Nanobody variants against a DUF5659 domain-containing protein

The target is a DUF5659 domain-containing protein from Bacteria candidate phyla, possibly a single domain of it: MDQNKYATTSLALAAAIQLASKSKLLAVEKISSKQSSFVFTETPDLPEIVEKFFKKELLLDAFSYFETLRYIKARLYQEGSEDHG

The starting nanobody, numbered sequentially along its chain, is: EVQLVESGGGLVEAGGSLRLSCVASGLDFSIYSMAWFRQVPGQEREFVSHITSFGGTTYYADSVKGRFTISRDNAKNAMYLQMNELKPDDTAVYYCAAGLPNSYYYSDEEKYNFWGQGTQVTVSS

Computed backbone of the complex, before any changes:
């Protein structure tokens, strides 16, 4: 119903959110020629994940994080090539 | 527009086999993870199986491990569920879903962006 959103321009944080939280990626929005924003659903667990990420306390499986980065990058490339219509 | 269309459901006797298909259009199939969920009317939707886009890593609910096999064919934009040794408890509407891969919360339906309309599987005793 209400769709509160969390957005970040950080690829590294976006991958951490995608892997470690119950949030899901809703959109990749181009905000300049060099920068895109990853837009996620806001979920109750998201503030803790973001806090731990910036405190360098978020512990993730290394291979899973690497795979998640690949998927987020692939999604970014798709959105960039379509110019978000 | 994204569309996921399931097929292959039907009536089968206990111990039998069925193969479900899900054909996707309107998305880059190669980057999306695919999943099967199932639902009995009046009950919560239940995770069945998940397959990632890169590398084809698979996950299964404990109730179906060893009996069900998920697979995908990216050239055909299709995902499959081979269901063997079917039990009456497997009776449900089966849904195809697509979302970005997640190895932690692959069983959480909230992680999936796109859903099919479902196909009925009925297992008689």
């Amino acid at each position: 119903m209400d769709q509160n959103k969390y957005a970040t321009t950080s690829l590294a944080l976006a991958a951490a959110i995608q892997l470690a939280s119950k949030s899901k990626l809703l959109a990749v929005e181009k905000i300049s020629s060099k920068q895109s924003s990853f837009v996620f659903t806001e979920t109750p667990d998201l503030p803790e994940i973001v806090e731990k990420f910036f405190k360098k306390e978020l512990l993730l499986d290394a291979f899973s994080y690497f795979e998640t980065l690949r998927y987020i990058k692939a999604r970014l490339y798709q959105e960039g090539s379509e110019d978000h219509g | 527009e994204v569309q996921l269309v399931e097929s292959g459901g039907g009536l089968v006797e206990a111990g039998g086999s069925l193969r479900l298909s899900c054909v996707a259009s309107g998305l880059d199939f190669s980057i999306y993870s695919m999943a099967w969920f199932r639902q009995v009317p009046g009950q919560e939707r239940e995770f069945v199986s998940h397959i990632t886009s890169f590398g084809g890593t698979t996950y299964y609910a404990d109730s179906v491990k060893g009996r069900f096999t998920i697979s995908r064919d990216n050239a055909k934009n299709a995902m499959y569920l081979q269901m063997n040794e079917l039990k009456p408890d497997d009776t449900a509407v089966y849904y195809c879903a697509a979302g970005l891969p997640n190895s932690y919360y692959y069983s959480d339906e909230e992680k999936y962006n796109f859903w099919g309309q479902g196909t009925q599987v009925t297992v008689s005793s």

Every structure and effect described here comes from a computed model of the interface, and none has been measured.

1. K111E replaces a CDR3 lysine that hydrogen-bonds to the backbone of the target's Gln18, Ser21 and Ser23 and lies against its Lys22 and Ser23. Predicted binding is much worse. The variant has no reliable placement on the target. Lysine probably donates to backbone carbonyls where a target helix ends, and a carboxylate would be repelled by those oxygens.

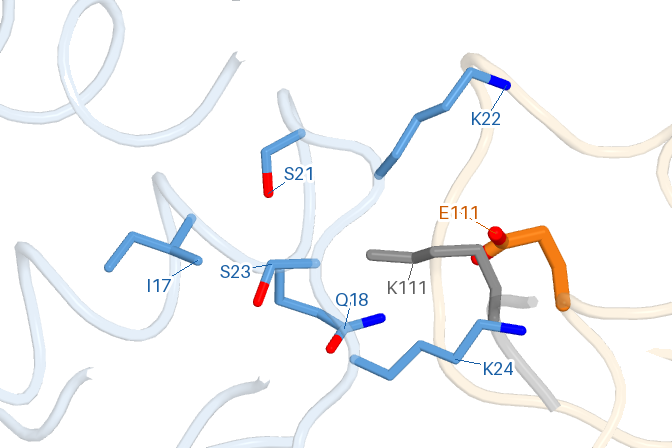
K111E beside target Gln18 and Ser21 to Lys24, with the old side chain gray, the new one orange and target residues blue. Here and below, any dashes link polar atoms that lie close in one sampled model; only those that persist from model to model count as bonds in the text.

2. K111R puts arginine at the same site, among the backbone groups of target Gln18, Ser21 and Ser23. The variant is predicted to bind less strongly than the current lead, still the starting design. Its placement is also uncertain. Charge alone seems insufficient: a flat guanidinium may not fit where lysine's compact amino group does.

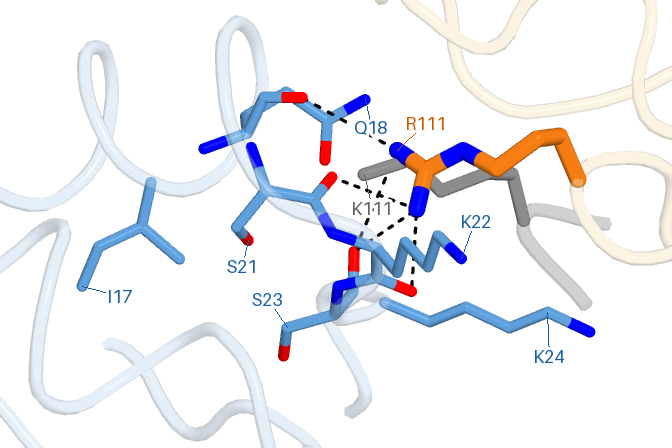
K111R with target Gln18, Ser21, Lys22 and Ser23.

3. S33A/D108S changes Ser33 in CDR1, which has no consistent target contact, and Asp108 in CDR3, which grazes the target's Lys22. With these replacements the binder is expected to bind better, and the variant becomes the current lead. Neither new residue holds a steady contact. Elsewhere, binder Ile31 gains contact with target Gln78 and binder Leu100 with target Gln18, while the backbone of binder Glu110 loses its hydrogen bond to target Lys24. The benefit looks indirect and cannot be assigned to either replacement.

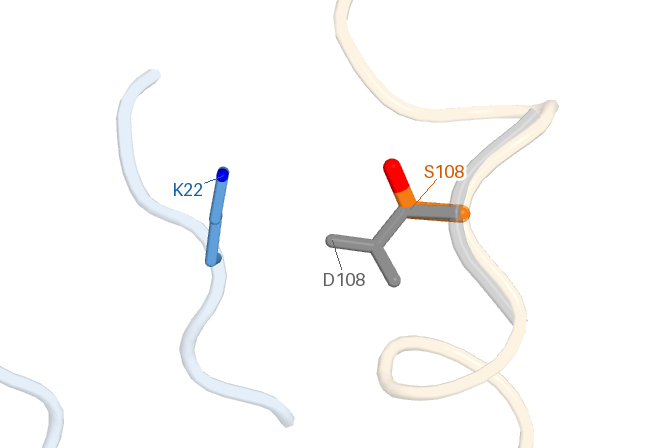
D108S with target Lys22.

4. I31L/L100S alters two hydrophobic residues. Ile31 in CDR1 rests on the target's Ala74, Arg75 and Gln78; Leu100 in CDR3 touches the target's Gln18 and Leu25 and hydrogen-bonds to Gln18 through its backbone. Predicted binding worsens. The binder shifts, leaving Leu31 against target Arg70 and Ala74, and Ser100 against target Gln18 and Tyr71. The backbones of binder residues 100 and 101 lose their bonds to Gln18, and binder Phe54 no longer lies against Tyr71. The original side chains may help seat the binder, though their roles cannot be separated here.

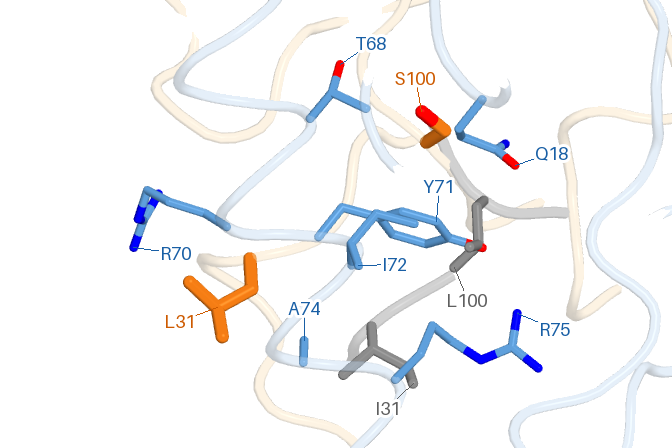
I31L/L100S with target Gln18, Arg70, Tyr71, Ala74 and Arg75.

5. P101G/N113D changes two CDR3 residues. Pro101 lies against the target's Tyr71 and makes a backbone hydrogen bond to its Gln18, while Asn113 bonds to the backbone of target Leu25. The variant is predicted to bind about as strongly as the current lead and is not kept. Gly101 only brushes those partners of the proline, and Asp113 trades the backbone bond for a salt bridge with target Lys24. Binder Tyr104 gains contacts with target Leu19 and Ala20, but binder Ile31 loses target Arg75 and Gln78. Gains and losses may cancel.

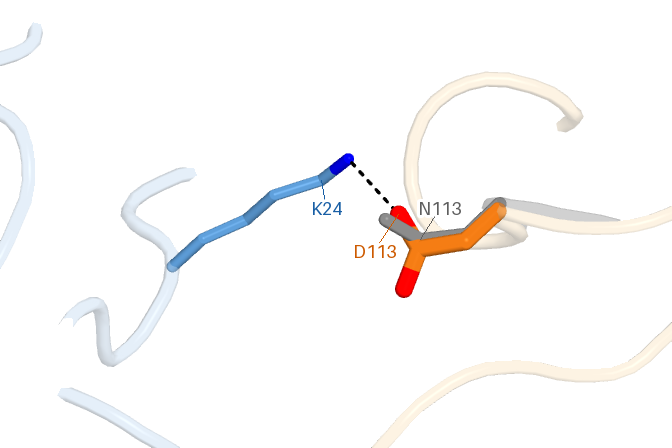
N113D with target Lys24, the old binder laid onto the new pose.

6. P101L/E110D replaces the proline that meets target Gln18 and Tyr71, along with a CDR3 glutamate at the fringe of target Lys22 and Lys24. With both replacements, the binder is expected to bind worse. Leu101 makes only glancing contact with Gln18 and Tyr71, as does Asp110 with Lys24. Binder Ser103 and Tyr104 gain hydrogen bonds to the target backbone, but binder Ile31 again loses target Arg75 and Gln78. Leucine's bulk apparently buys no useful packing, although the shorter acid could share the blame.

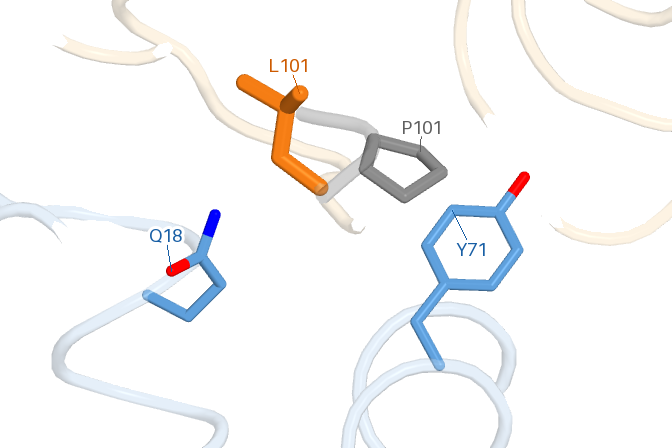
P101L with target Gln18 and Tyr71.

7. P101D/N113L changes the same proline beside target Gln18 and Tyr71, and the asparagine bonded to the backbone of target Leu25. Predicted binding falls sharply. No dependable arrangement of the complex emerges. Aspartate may put a poorly solvated charge beside Tyr71, and a leucine side chain cannot supply the asparagine's hydrogen bond; either could be responsible.

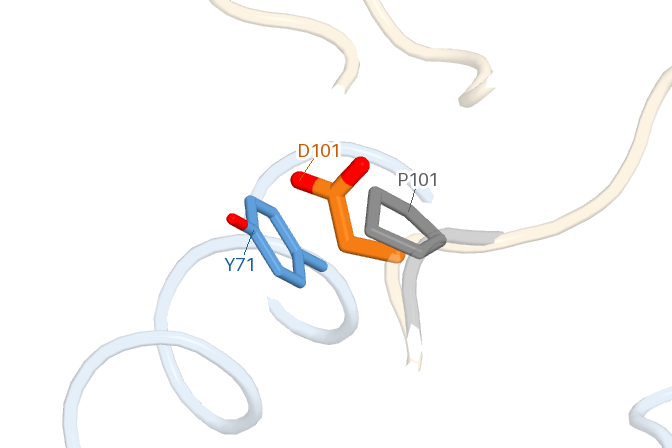
P101D with target Tyr71, the variant laid onto the earlier design's pose.

8. Y105G/E110D replaces a CDR3 tyrosine that covers the target's Ala20, Ser21 and Lys22, together with the glutamate skimming target Lys22 and Lys24. This variant is predicted to bind far less strongly than the current lead. The model cannot place it with confidence. Losing the broad ring over the start of the target loop is the likelier cause, but E110D is not tested alone.

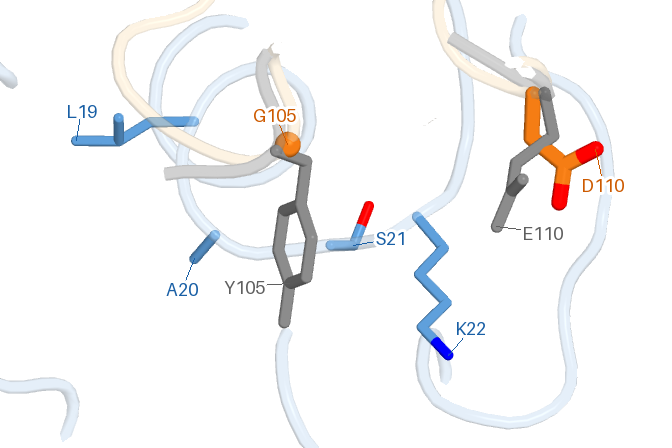
Y105G/E110D with target Leu19 to Lys22, the variant laid onto the earlier design's pose.

9. L100I exchanges the CDR3 leucine for its isomer, at a site that touches target Gln18 and Leu25 and bonds to Gln18 through its backbone. With this replacement alone, the binder is expected to bind much worse. There is no trustworthy pose to inspect. Size and hydrophobicity are preserved, so shape probably matters: isoleucine branches next to the backbone and may disturb its approach to Gln18.

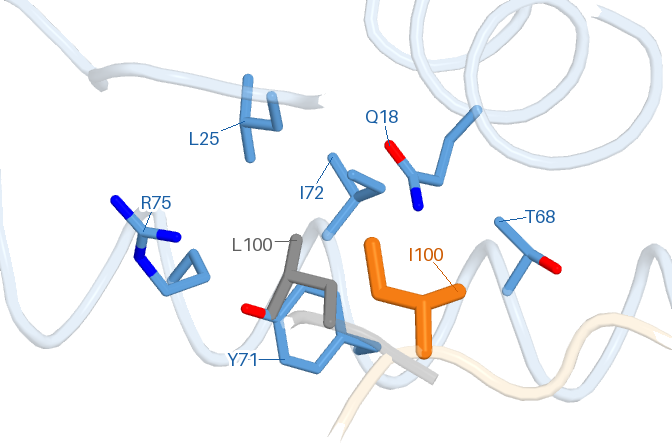
L100I with target Gln18, Leu25, Tyr71 and Arg75.

10. F54V shortens a CDR2 residue whose ring lies along the target helix at Arg70, Tyr71 and Ala74. Predicted binding holds about steady, and the current lead stays. Val54 keeps just a light touch on Tyr71. The ring's packing therefore seems to contribute less than its extent suggests.

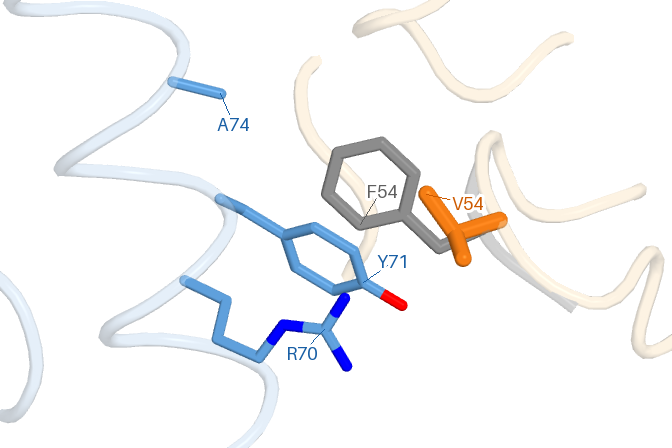
F54V with target Arg70, Tyr71 and Ala74.

11. K111E returns, now on the S33A/D108S background, where the lysine still bonds to the backbone of target Gln18, Ser21 and Ser23. The variant is predicted to bind far less strongly than the current lead. Again it finds no reliable position, which supports the inference that this site needs a positively charged donor.

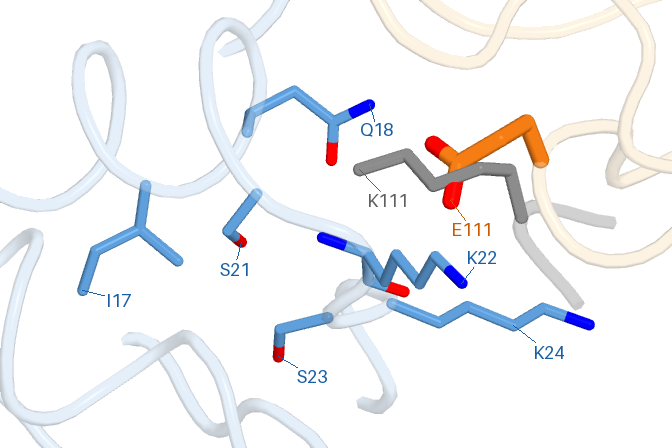
K111E with target Gln18 and Ser21 to Lys24.

12. P101R/N102M changes neighbors in CDR3: the proline contacting target Gln18 and Tyr71, and an asparagine bonded to the backbone of target Gln18 and Leu19. With this pair, the binder is expected to bind much worse. The modelled complex is too uncertain to read contacts from. Arginine may crowd the site, and methionine lacks the amide that made the asparagine's bonds.

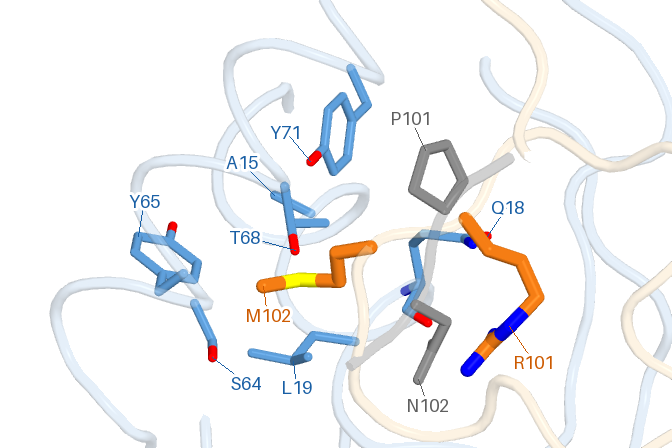
P101R/N102M with target Gln18, Leu19, Ser64, Thr68 and Tyr71, the variant laid onto the earlier design's pose.

13. T52Y enlarges a CDR2 residue that only just reaches the target's Tyr71. Predicted binding worsens. Tyr52 grazes target Glu67 and Tyr71, while binder Pro101 loses its backbone bond to target Gln18, binder Leu100 its packing against that glutamine, and binder Ile31 its contact with target Gln78. The large ring seems to nudge the binder off existing contacts without making a firm one itself.

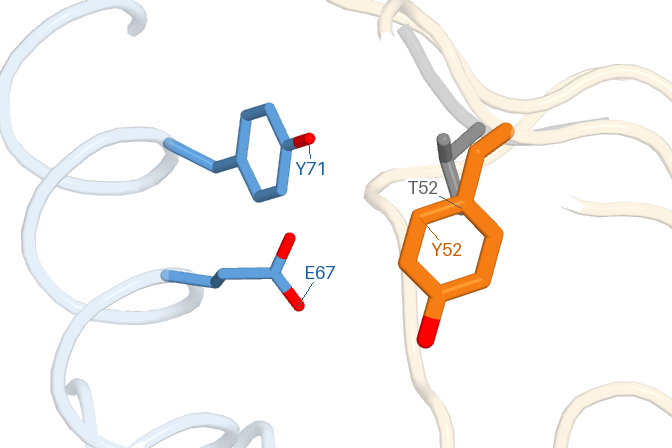
T52Y with target Glu67 and Tyr71.

14. P101G alone replaces the proline that rests on target Tyr71 and bonds through its backbone to target Gln18. The variant is predicted to bind far more strongly than the current lead and takes its place. Gly101 itself hardly contacts the target, but the backbones of binder Ser53 and Phe54 now hydrogen-bond to Tyr71, and binder Leu100 settles against that ring. Binder Ile31 loses target Gln78, and binder Asn102 gives up its bonds to the backbone of target Gln18 and Leu19 while engaging target Ser64, Thr68 and Tyr71. Glycine probably provides the room or flexibility for CDR2 and CDR3 to close around Tyr71. Comparison with variant 5 suggests that N113D cancels this benefit despite its salt bridge.

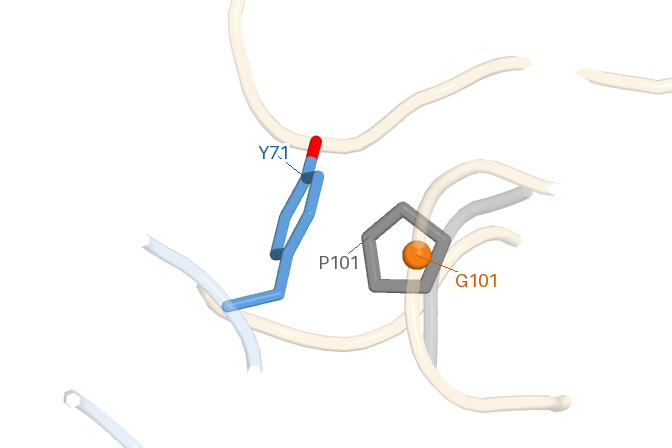
P101G with target Tyr71.

15. D28G/Y105P, made on the new lead, changes a CDR1 aspartate that brushes target Gln78 and the tyrosine covering target Ala20, Ser21 and Lys22. With these replacements, the binder is expected to bind much worse. No convincing pose results. Proline removes the aromatic surface and constrains CDR3, which is a plausible cause, though D28G may contribute.

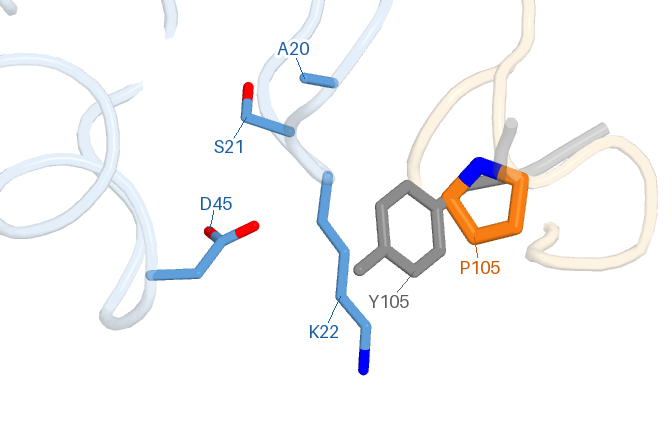
Y105P with target Ala20, Ser21, Lys22 and Asp45, the variant laid onto the earlier design's pose.

16. Y105E/E110T replaces that same tyrosine over target Ala20 to Lys22, and Glu110, which now lies against target Lys22. Predicted binding declines. Glu105 touches Ser21 and forms a salt bridge with Lys22 but loses Ala20. Thr110 bonds to the backbone of Lys22, and binder Asn102 gains a bond to target Glu67. These polar contacts apparently do not repay the lost packing, perhaps because exposed groups are already well satisfied by water.

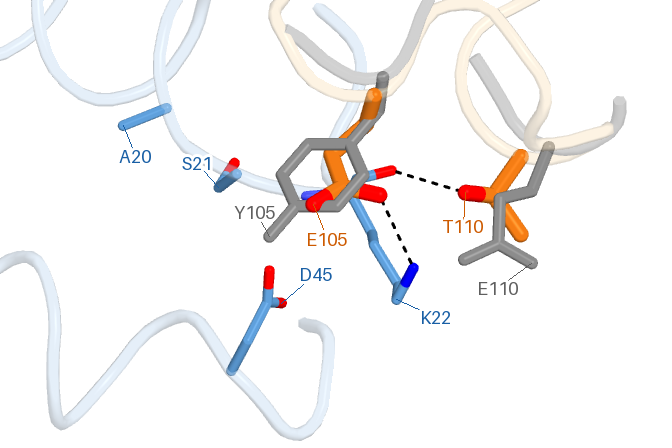
Y105E/E110T with target Ala20, Ser21, Lys22 and Asp45.

17. I31N/Y32R changes two CDR1 residues: Ile31, seated on the target's Ala74 and Arg75, and Tyr32, which grazes that arginine. The variant is predicted to bind far less strongly than the current lead. Its position on the target is unresolved. Asparagine gives up a hydrophobic contact, and the new arginine may be repelled by target Arg75; both could matter.

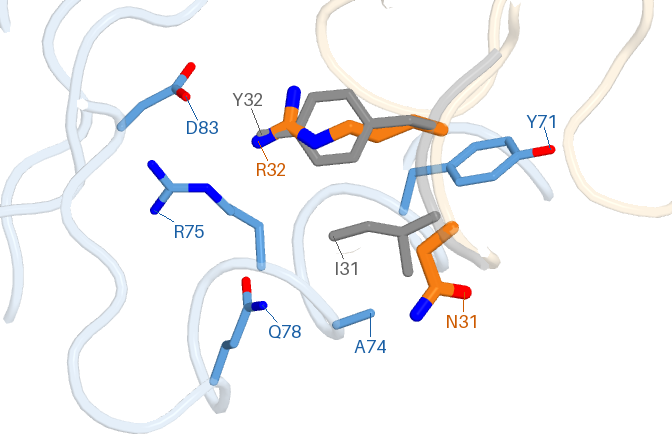
I31N/Y32R with target Tyr71, Ala74, Arg75 and Gln78, the variant laid onto the earlier design's pose.

18. N102T/Y112S alters two CDR3 residues. Asn102 bonds to target Gln18 through its own backbone and to the backbone of target Ser64 through its side chain, and touches target Thr68 and Tyr71. The backbone of Tyr112 bonds to target Lys24. With both replacements, the binder is expected to bind much worse. The model settles on no reliable complex. Threonine may fall short of Ser64, and losing the tyrosine ring could loosen the binder's own loop.

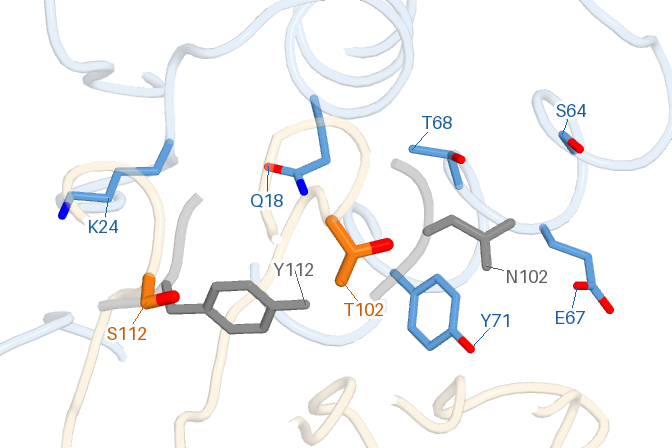
N102T/Y112S with target Gln18, Lys24, Ser64, Thr68 and Tyr71, the variant laid onto the earlier design's pose.

19. S53T/G101F enlarges Ser53 in CDR2, which touches target Tyr71 and bonds to it through both backbone and side chain, and Gly101, which lightly contacts target Gln18 and Tyr71. Predicted binding drops steeply. The variant cannot be placed with confidence. A phenyl ring probably takes away the room or flexibility that glycine provides, and threonine's extra methyl may also crowd Tyr71.

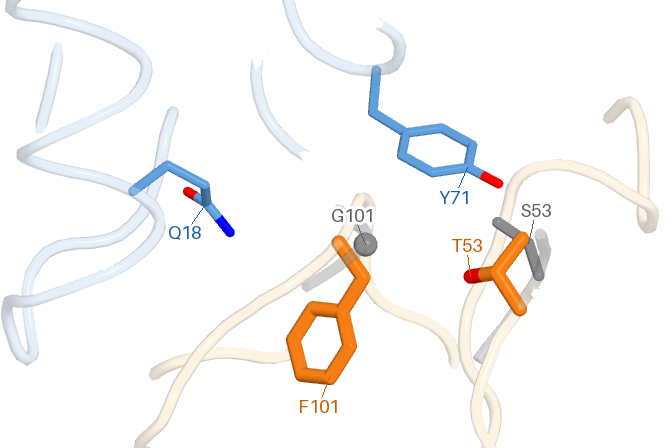
S53T/G101F with target Gln18 and Tyr71.

The best design overall is variant 14, which carries S33A/D108S/P101G. It is predicted to bind far better than the starting nanobody, with moderate confidence in the modelled interface. Its sequence is: EVQLVESGGGLVEAGGSLRLSCVASGLDFSIYAMAWFRQVPGQEREFVSHITSFGGTTYYADSVKGRFTISRDNAKNAMYLQMNELKPDDTAVYYCAAGLGNSYYYSSEEKYNFWGQGTQVTVSS

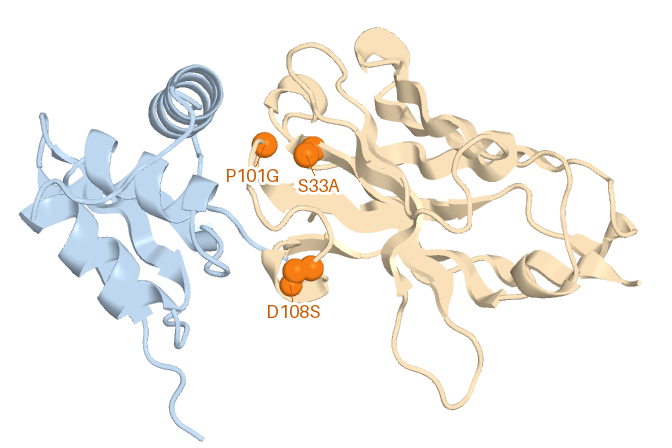
The whole final complex, with the target pale blue, the binder pale orange and side chains that differ from the start as orange spheres.

The predictions favor a binder that grips two neighboring features of this target. One is the stretch from Gln18 to Leu25, where much of the recognition involves the target's backbone. It calls for lysine at binder position 111, in preference to arginine or glutamate, and appears to suit an aromatic ring at 105 and neutral hydrogen-bonding side chains at 103 and 113, with binder Tyr104 reaching target Leu19 and Asp61.

The other is the helix bearing target Tyr71. Here the models favor glycine at binder position 101 and leucine over isoleucine at 100. Evidence from paired replacements also supports keeping the binder's small Ser53 and polar Asn102 around Tyr71, and its hydrophobic Ile31 against target Ala74 and Arg75. Binder position 54 tolerates valine, at least before P101G, and Ala33 and Ser108 help as a pair without steady contacts of their own. The predictions argue against adding bulk or charge at 101, putting a large ring at 52, or trading established packing and backbone hydrogen bonds for salt bridges to the target's Lys22 or Lys24.